# Exploring an antibody interface with an HMA domain

The target was a heavy-metal-associated (HMA) domain-containing protein from Actinomycetes, and the sequence used may represent just one domain of it. The binding site spread across helices, a strand and neighbouring loops, mixing small hydrophobic patches with many acidic side chains.

Target sequence: MASTTITVSGMTCGHCVSSVKEEIGELPGVTTVDVDLTSGRVQVESAEPLTDIQLKDAVSEAGYTIVA

The binder was an antibody Fv, made of the variable domains of a heavy chain (HC) and a light chain (LC). All structures and binding effects described here were computational predictions, with no experimental measurements behind them.

Starting design: VH: EVQLVESGGGLVQPGGSLRLSCAASGFTSGYYFDNWVRQAPGKGLEWVSYIVNKDGYTYYADSVKGRFTISRDNAKNSLYLQMNSLRAEDTAVYYCARQEETSGPPYVLEGLKYWGQGTLVTVSS VL: DIVMTQSPLSLPVTPGEPASISCRSSQSLVNRRGRNFLDWYLQKPGQSPQLLIYLGSTRASGVPDRFSGSGSGTDFTLKISRVEAEDVGVYYCMQDTHPYTFGQGTRLEIK

Folding the sequences together gives this model.
Amino acid sequence: MASTTITVSGMTCGHCVSSVKEEIGELPGVTTVDVDLTSGRVQVESAEPLTDIQLKDAVSEAGYTIVA
Amino acid sequence: EVQLVESGGGLVQPGGSLRLSCAASGFTSGYYFDNWVRQAPGKGLEWVSYIVNKDGYTYYADSVKGRFTISRDNAKNSLYLQMNSLRAEDTAVYYCARQEETSGPPYVLEGLKYWGQGTLVTVSS
Amino acid sequence: DIVMTQSPLSLPVTPGEPASISCRSSQSLVNRRGRNFLDWYLQKPGQSPQLLIYLGSTRASGVPDRFSGSGSGTDFTLKISRVEAEDVGVYYCMQDTHPYTFGQGTRLEIK
């Protein structure tokens, strides 16, 4: 099990949160996606470590950007 | 049984203040948005504000930004709207409404499923 | 803000007949997954609004199957296959991207 934390900019609404959760949730082995809308923090639990490219592509597909 | 009940409406002069409350019962914990939606007499619905239960994020309609403050007391399962600098155009029935996200994948935000009965605010000289 | 435009604004209907209400948004409401962020609400006389349809076409729990939502992007339709007396009221579409905005409402009346 791996835990990854990223910070996503541009999320200002409820569907923003759900869209990010959906795109990251489709990555292989992801079990939990937790979003704090105030801070932009996203915590991902997965069976295997996720790559930076996987996370960047998922967040970009949702329409947002990783800043950390 | 899920239930929302508003209170705190009344008559107030322009420039005055009023605080609305919305008590929630019958809900389990989860990820949800509590909203205020208002309706001027004989007019349509206008969204006012929401707050996210998990992290306290707030968002406001431009017409109320800077004058209204939405808040929650999670221990009391209660939603509030502090209304300052009231204007005649703020006269409306104010509804609280709750919008829930599904508890797991696929994560989708549902519509405003739960509504209170409304509380009337009249701003008049 | 996203402007939501409904038509018609007044809809007299004979019971048992179908009804159709149109809602158009000034911006697309569909995401890359094909989800449409558009709800339909009914406000019966003297009552609070109630959710009918969310995500463009999903019926809320307890809503009769004579109500259906369709459309995508900017053009949406609520259909009632056979209008009943209890369907009288004002129908609103709403988008919930940011900020939330409602259409001006469609009054459905029995003639």

Numbering runs sequentially along each chain rather than following an antibody scheme. Binder residues carry an HC or LC label, and unlabelled residues belong to the target.

At the start, CDR-H2 lay against Thr12 and the stretch from Asp34 to Thr38. CDR-H1, CDR-H3 and CDR-L3 gathered around the helix bearing Gly14, His15, Val17 and Lys21, while CDR-L1 presented arginines to Glu22, Glu23, Glu26 and Glu61. Each mutant was compared with the parent sequence, meaning the best design up to that point.

## HC L109V and LC R32S

Combining HC L109V in CDR-H3 with LC R32S in CDR-L1 was predicted to be harmless. The shorter valine still rested against Gly14 and His15, as leucine had. LC Arg32 had formed a salt bridge with Glu61 and a hydrogen bond to the Ser60 backbone, whereas serine bonded to the Glu61 backbone. HC Glu101 also lost its hydrogen bond to Ser18. With no net gain, neither swap was kept.

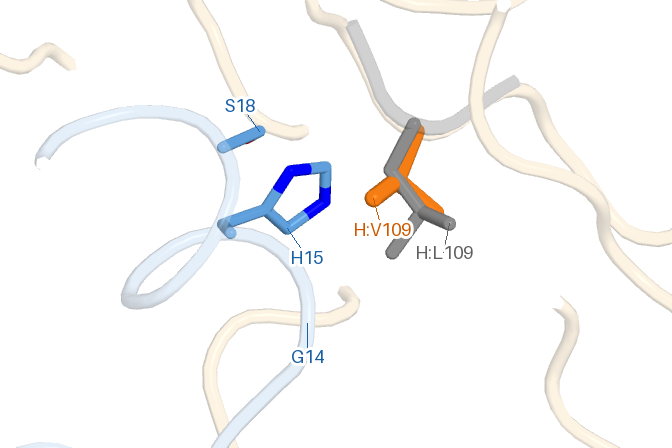
HC L109V beside Gly14, His15 and Ser18, with the old side chain in gray, the new one in orange and target residues in blue. Only one of the repeated predictions is pictured each time, with dashes for its possible hydrogen bonds; the text follows the consensus of the predictions, so the two can differ.

## HC G56D

The CDR-H2 swap HC G56D left the modelled interface about as good as before. Glycine only grazed Thr38, and aspartate did the same. The added charge apparently had little to interact with, and the parent sequence stayed.

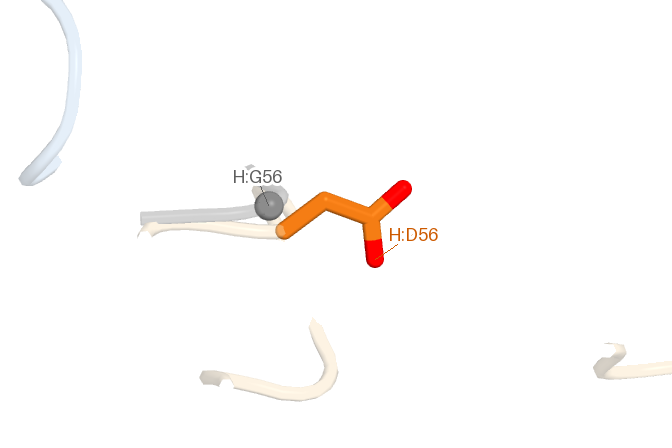
HC G56D, with no target residue near enough to be drawn.

## HC Y57F and HC L109V

Pairing HC Y57F in CDR-H2 with HC L109V made no real difference by the score. Like tyrosine, phenylalanine lay against Thr12 and Leu37 and hydrogen-bonded to Thr38 through its own backbone. HC Val109 touched Gly14 but no longer His15. The pair was not carried forward.

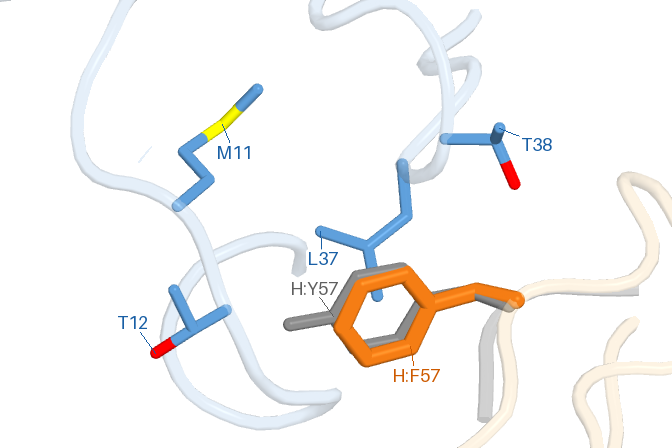
HC Y57F among Met11, Thr12, Leu37 and Thr38.

## HC Y57F

On its own, HC Y57F was predicted to be harmless. Removing the hydroxyl preserved both the packing with Thr12 and Leu37 and the backbone hydrogen bond to Thr38, suggesting that the ring did the side chain's work. Tyrosine remained in the parent sequence.

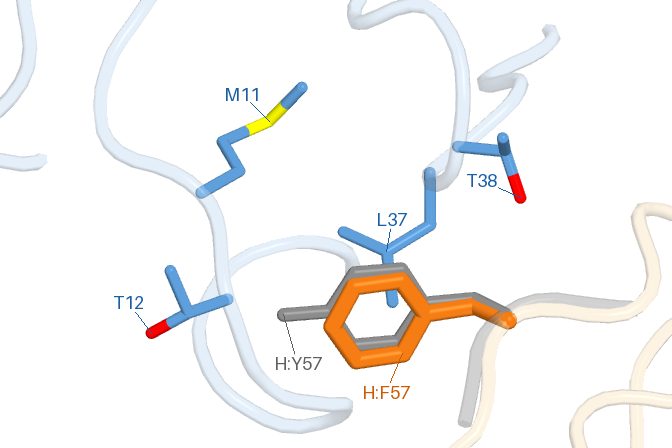
HC Y57F alongside Met11, Thr12, Leu37 and Thr38.

## HC V52D

With HC V52D in CDR-H2, the modelled interface improved greatly. Both valine and aspartate made only glancing contact with Leu37, so the position's own contacts did not explain the gain.

The differences lay nearby. HC Phe33 gained contact with Leu37, HC Lys54 settled against Val35 and Asp36, and HC Asp55 stopped packing with Leu37. Aspartate can stabilize turns by hydrogen-bonding to nearby backbone, so it may have helped arrange the loop. This mutant became the parent sequence.

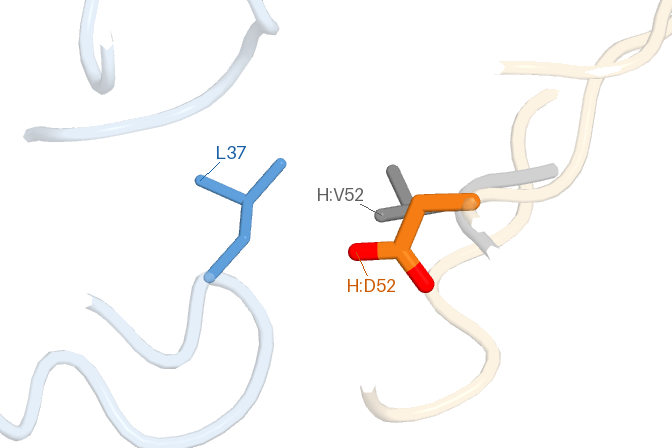
HC V52D near Leu37.

## LC R32S

The single swap LC R32S was predicted to bind about as well as the new parent sequence. Here the arginine's contact was a hydrogen bond to the Ser60 backbone, which serine exchanged for one to the Glu61 backbone. A long, positive side chain seemed optional at this spot, but the swap was not adopted.

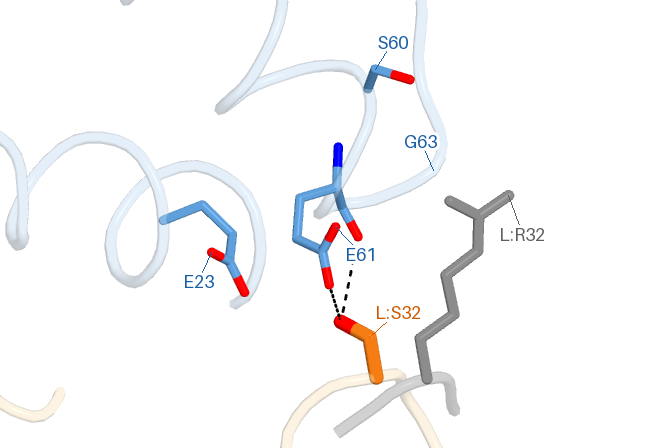
LC R32S near Glu23, Ser60, Glu61 and Gly63.

## HC Y57F with HC Asp52 in place

Made in the updated parent sequence, HC Y57F was neither superior nor inferior by the score. Tyrosine now had a hydrogen bond to the Thr12 backbone, which phenylalanine lacked, but either ring covered Thr12, Leu37 and Thr38. That bond therefore appeared to add little. The parent sequence was unchanged.

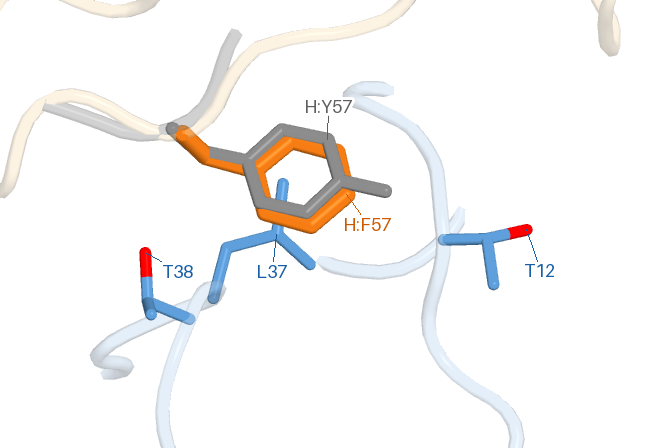
HC Y57F against Thr12, Leu37 and Thr38.

## HC Y31K

Introducing HC Y31K into CDR-H1 was predicted to be very harmful. Tyrosine had leaned against Val17, while lysine found no lasting contact with the target. HC Asp55 regained its packing with Leu37, evidently without making up the loss. A flexible, charged side chain was probably a poor substitute for a broad ring over a hydrophobic valine, and the swap was discarded.

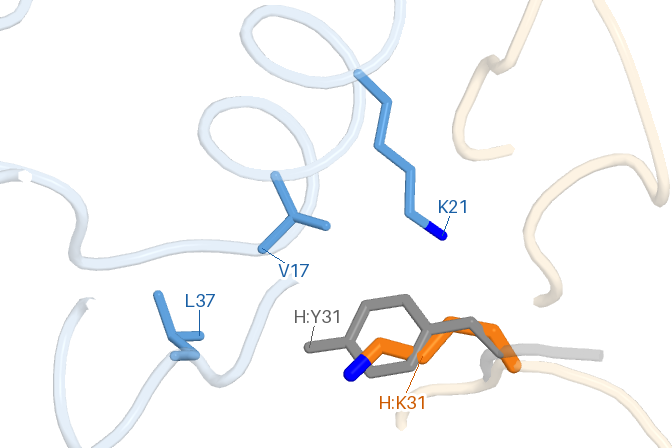
HC Y31K near Val17, Lys21 and Leu37.

## HC Y107I and LC F37D

When HC Y107I in CDR-H3 was combined with LC F37D in CDR-L1, the modelled interface deteriorated sharply. Isoleucine kept tyrosine's contact with Lys21 and also reached Val33, but aspartate lost the hold that LC Phe37 had on His15.

The antibody shifted on the target. HC Phe33 and HC Tyr50 moved against His15, and HC Phe33 left Leu37. HC Lys54 gave up its packing and salt bridge with Asp36 and bonded to the Val35 backbone. Losing the aromatic neighbour of His15 was a plausible cause, though neither swap was tested alone. Both were dropped.

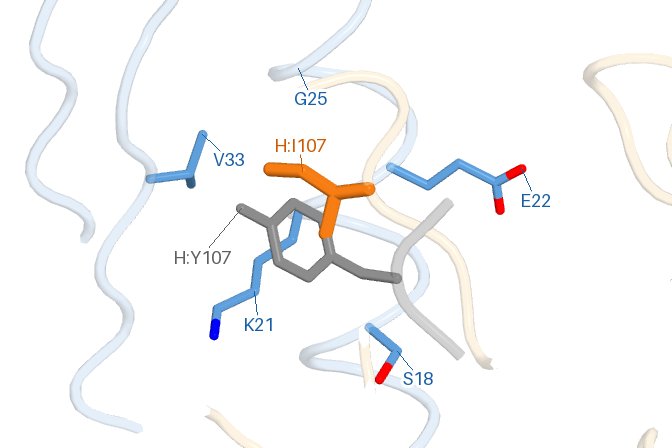
HC Y107I near Ser18, Lys21, Glu22, Gly25 and Val33.

## HC L109V and LC H98S

The mutant carrying HC L109V and, in CDR-L3, LC H98S was predicted to bind better. LC His98 had only brushed Thr12 and Cys13, whereas the compact serine formed a hydrogen bond to the Thr12 backbone. HC Val109 stayed against Gly14 and His15 but lost leucine's backbone hydrogen bond to Ser18.

Elsewhere, HC Tyr107 gained contact with Ser18, while hydrogen bonds from HC Tyr57 to Thr12 and from HC Glu101 to Ser18 disappeared. The serine's new bond offered an appealing explanation, but the credit belonged to the pair, since neither swap was isolated. Both joined HC V52D in the parent sequence.

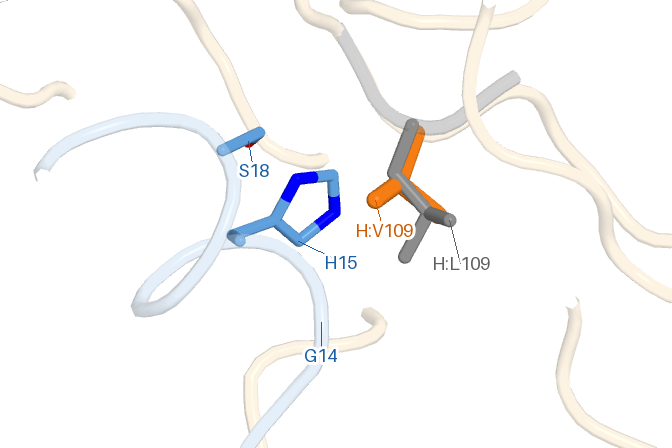
HC L109V next to Gly14, His15 and Ser18.

## HC Y57W and LC D96E

Together, HC Y57W and the CDR-L3 swap LC D96E were far inferior by the score. In the parent sequence, HC Tyr57 covered Thr12, Leu37 and Thr38, and LC Asp96 sat against His15 and hydrogen-bonded to it. The mutant could not be placed reliably on the target, leaving its contacts unknown. Both swaps enlarged a side chain, so either might have crowded the interface. Neither was kept.

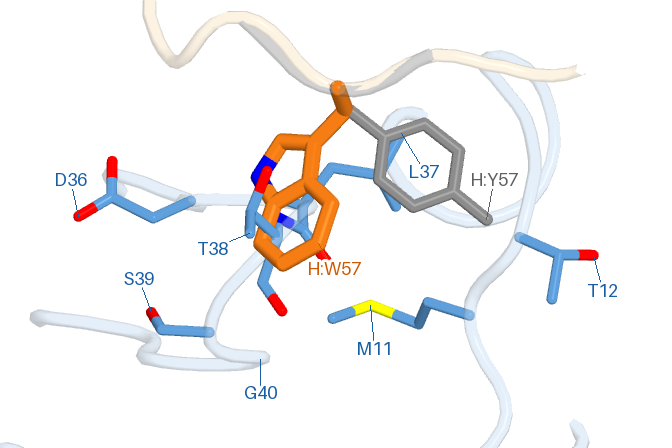
HC Y57W overlaid on the parent's pose, near Met11, Thr12 and the stretch from Asp36 to Gly40.

## HC D55N and LC D96L

Predicted binding worsened with HC D55N in CDR-H2 plus LC D96L. Asparagine removed a like-charge pairing with Asp36, which might look attractive. However, the aspartate had made hydrogen bonds to Leu37 and Thr38, and asparagine retained only a backbone bond to Thr38 and contact with Asp36. LC Leu96, unable to hydrogen-bond through its side chain, merely skimmed Cys13 and His15.

HC Tyr50 gained contact with Cys13, but HC Val109 left His15. The salt bridges from HC Lys54 to Asp36 and from LC Arg32 to Glu61 broke, and HC Lys54 came near the similarly charged Lys21. Lost polar contacts at either swapped position could have contributed, and the pair was rejected.

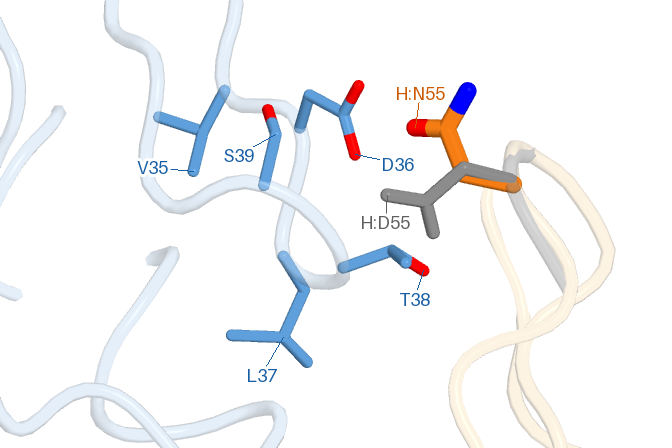
HC D55N beside the stretch from Val35 to Ser39.

## HC F33M and LC R32A

A mutant with HC F33M in CDR-H1 and LC R32A was predicted to bind much worse. Phenylalanine had spanned Gly14 and Leu37, but methionine reached only Gly14. Alanine lost the arginine's salt bridge and most of its contact with Glu61. Because serine had been tolerated at LC position 32 in earlier backgrounds, the missing ring was the likelier cause, although this mutant could not separate the two. The parent sequence stood.

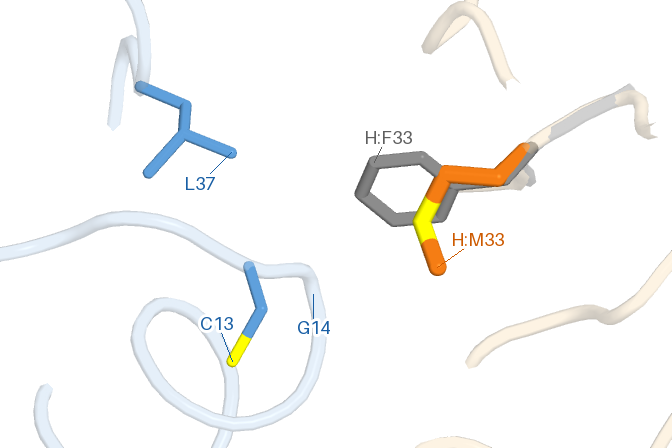
HC F33M near Cys13, Gly14 and Leu37.

## LC R33F and LC R35K

The CDR-L1 swaps LC R33F and LC R35K were predicted to be harmless as a pair. LC Arg33 had formed salt bridges with Glu22, Glu23 and Glu26, while phenylalanine nestled against Glu23 and Ala62. LC Lys35 made no consistent contact in place of the arginine's salt bridge to Glu22.

LC Arg32 also let go of Glu61, and HC Tyr50 lost its bond to Thr12. New hydrogen bonds joined HC Asp55 to Ser39, HC Tyr57 to Thr12 and HC Tyr107 to Glu22. These may have compensated, or the salt bridges may have been worth little, as is common near solvent. The swaps were not retained.

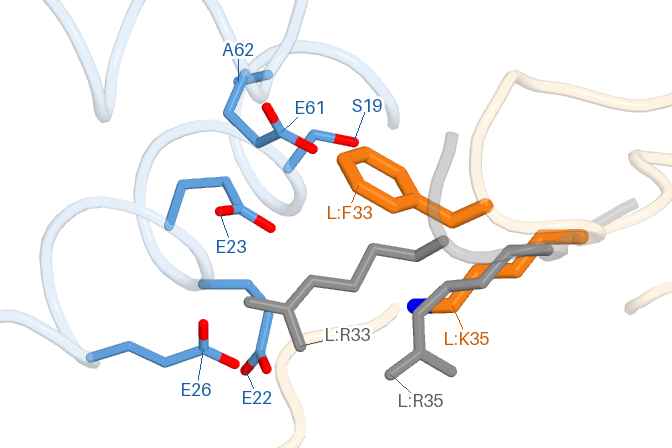
LC R33F and LC R35K facing Ser19, Glu22, Glu23, Glu26, Glu61 and Ala62.

## HC Y57I

The swap HC Y57I was predicted to be severely harmful. Tyrosine had rested across Thr12, Leu37 and Thr38, but with isoleucine no trustworthy binding arrangement emerged. Given the tolerance for phenylalanine, the position probably needed a flat ring of about that size, which a branched aliphatic side chain could not supply. Tyrosine stayed.

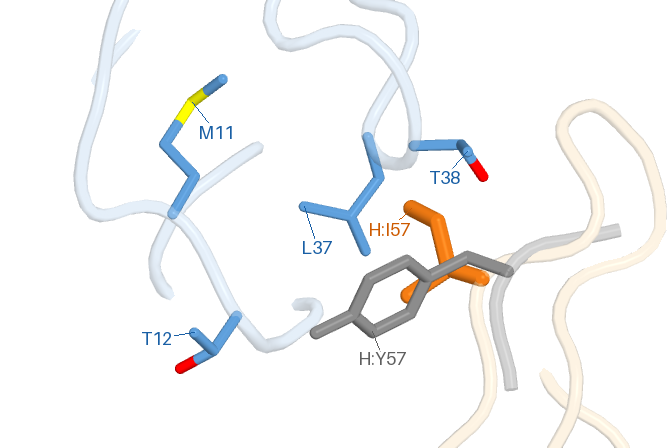
HC Y57I overlaid on the parent's pose, near Met11, Thr12, Leu37 and Thr38.

## The resulting design

The best design carried HC V52D, HC L109V and LC H98S. It was predicted to bind far better than the starting antibody, with moderate confidence in the modelled interface.

Final design: VH: EVQLVESGGGLVQPGGSLRLSCAASGFTSGYYFDNWVRQAPGKGLEWVSYIDNKDGYTYYADSVKGRFTISRDNAKNSLYLQMNSLRAEDTAVYYCARQEETSGPPYVVEGLKYWGQGTLVTVSS VL: DIVMTQSPLSLPVTPGEPASISCRSSQSLVNRRGRNFLDWYLQKPGQSPQLLIYLGSTRASGVPDRFSGSGSGTDFTLKISRVEAEDVGVYYCMQDTSPYTFGQGTRLEIK

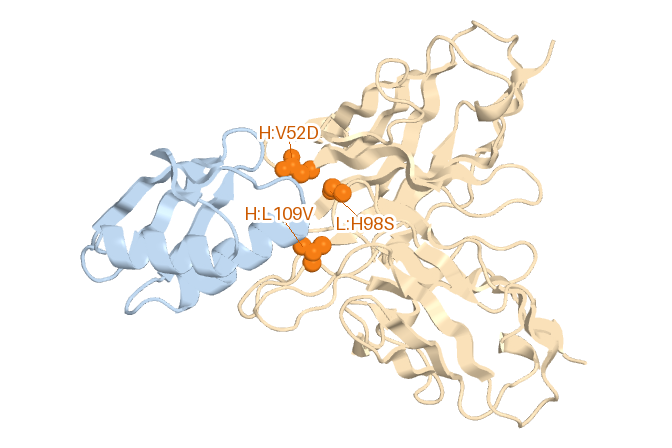
The whole final complex, with the target in pale blue, the binder in pale orange and side chains that differ from the start as orange spheres.

## What this target wants from a binder

The predictions favored aromatic cover for the target's small nonpolar patches: tyrosine or phenylalanine at HC position 57 over Thr12, Leu37 and Thr38, and HC Tyr31 against Val17. HC Phe33 across Gly14 and Leu37, LC Phe37 beside His15 and HC Tyr107 against Lys21 also looked worth keeping, though that evidence came from paired swaps.

Short polar side chains were favored around these rings. HC Asp52 gave the largest predicted gain, probably indirectly, and LC Ser98 at the Thr12 backbone helped in combination with HC Val109. Keeping HC Asp55 by Leu37 and Thr38 and LC Asp96 at His15 was the safer choice. The CDR-L1 arginines facing the glutamates appeared more replaceable.

The clearest things to avoid were lysine at HC position 31 and isoleucine at HC position 57. The predictions also argued against enlarging HC Tyr57 and LC Asp96 together, and against assuming that any hydrophobic side chain could stand in for a well-placed ring.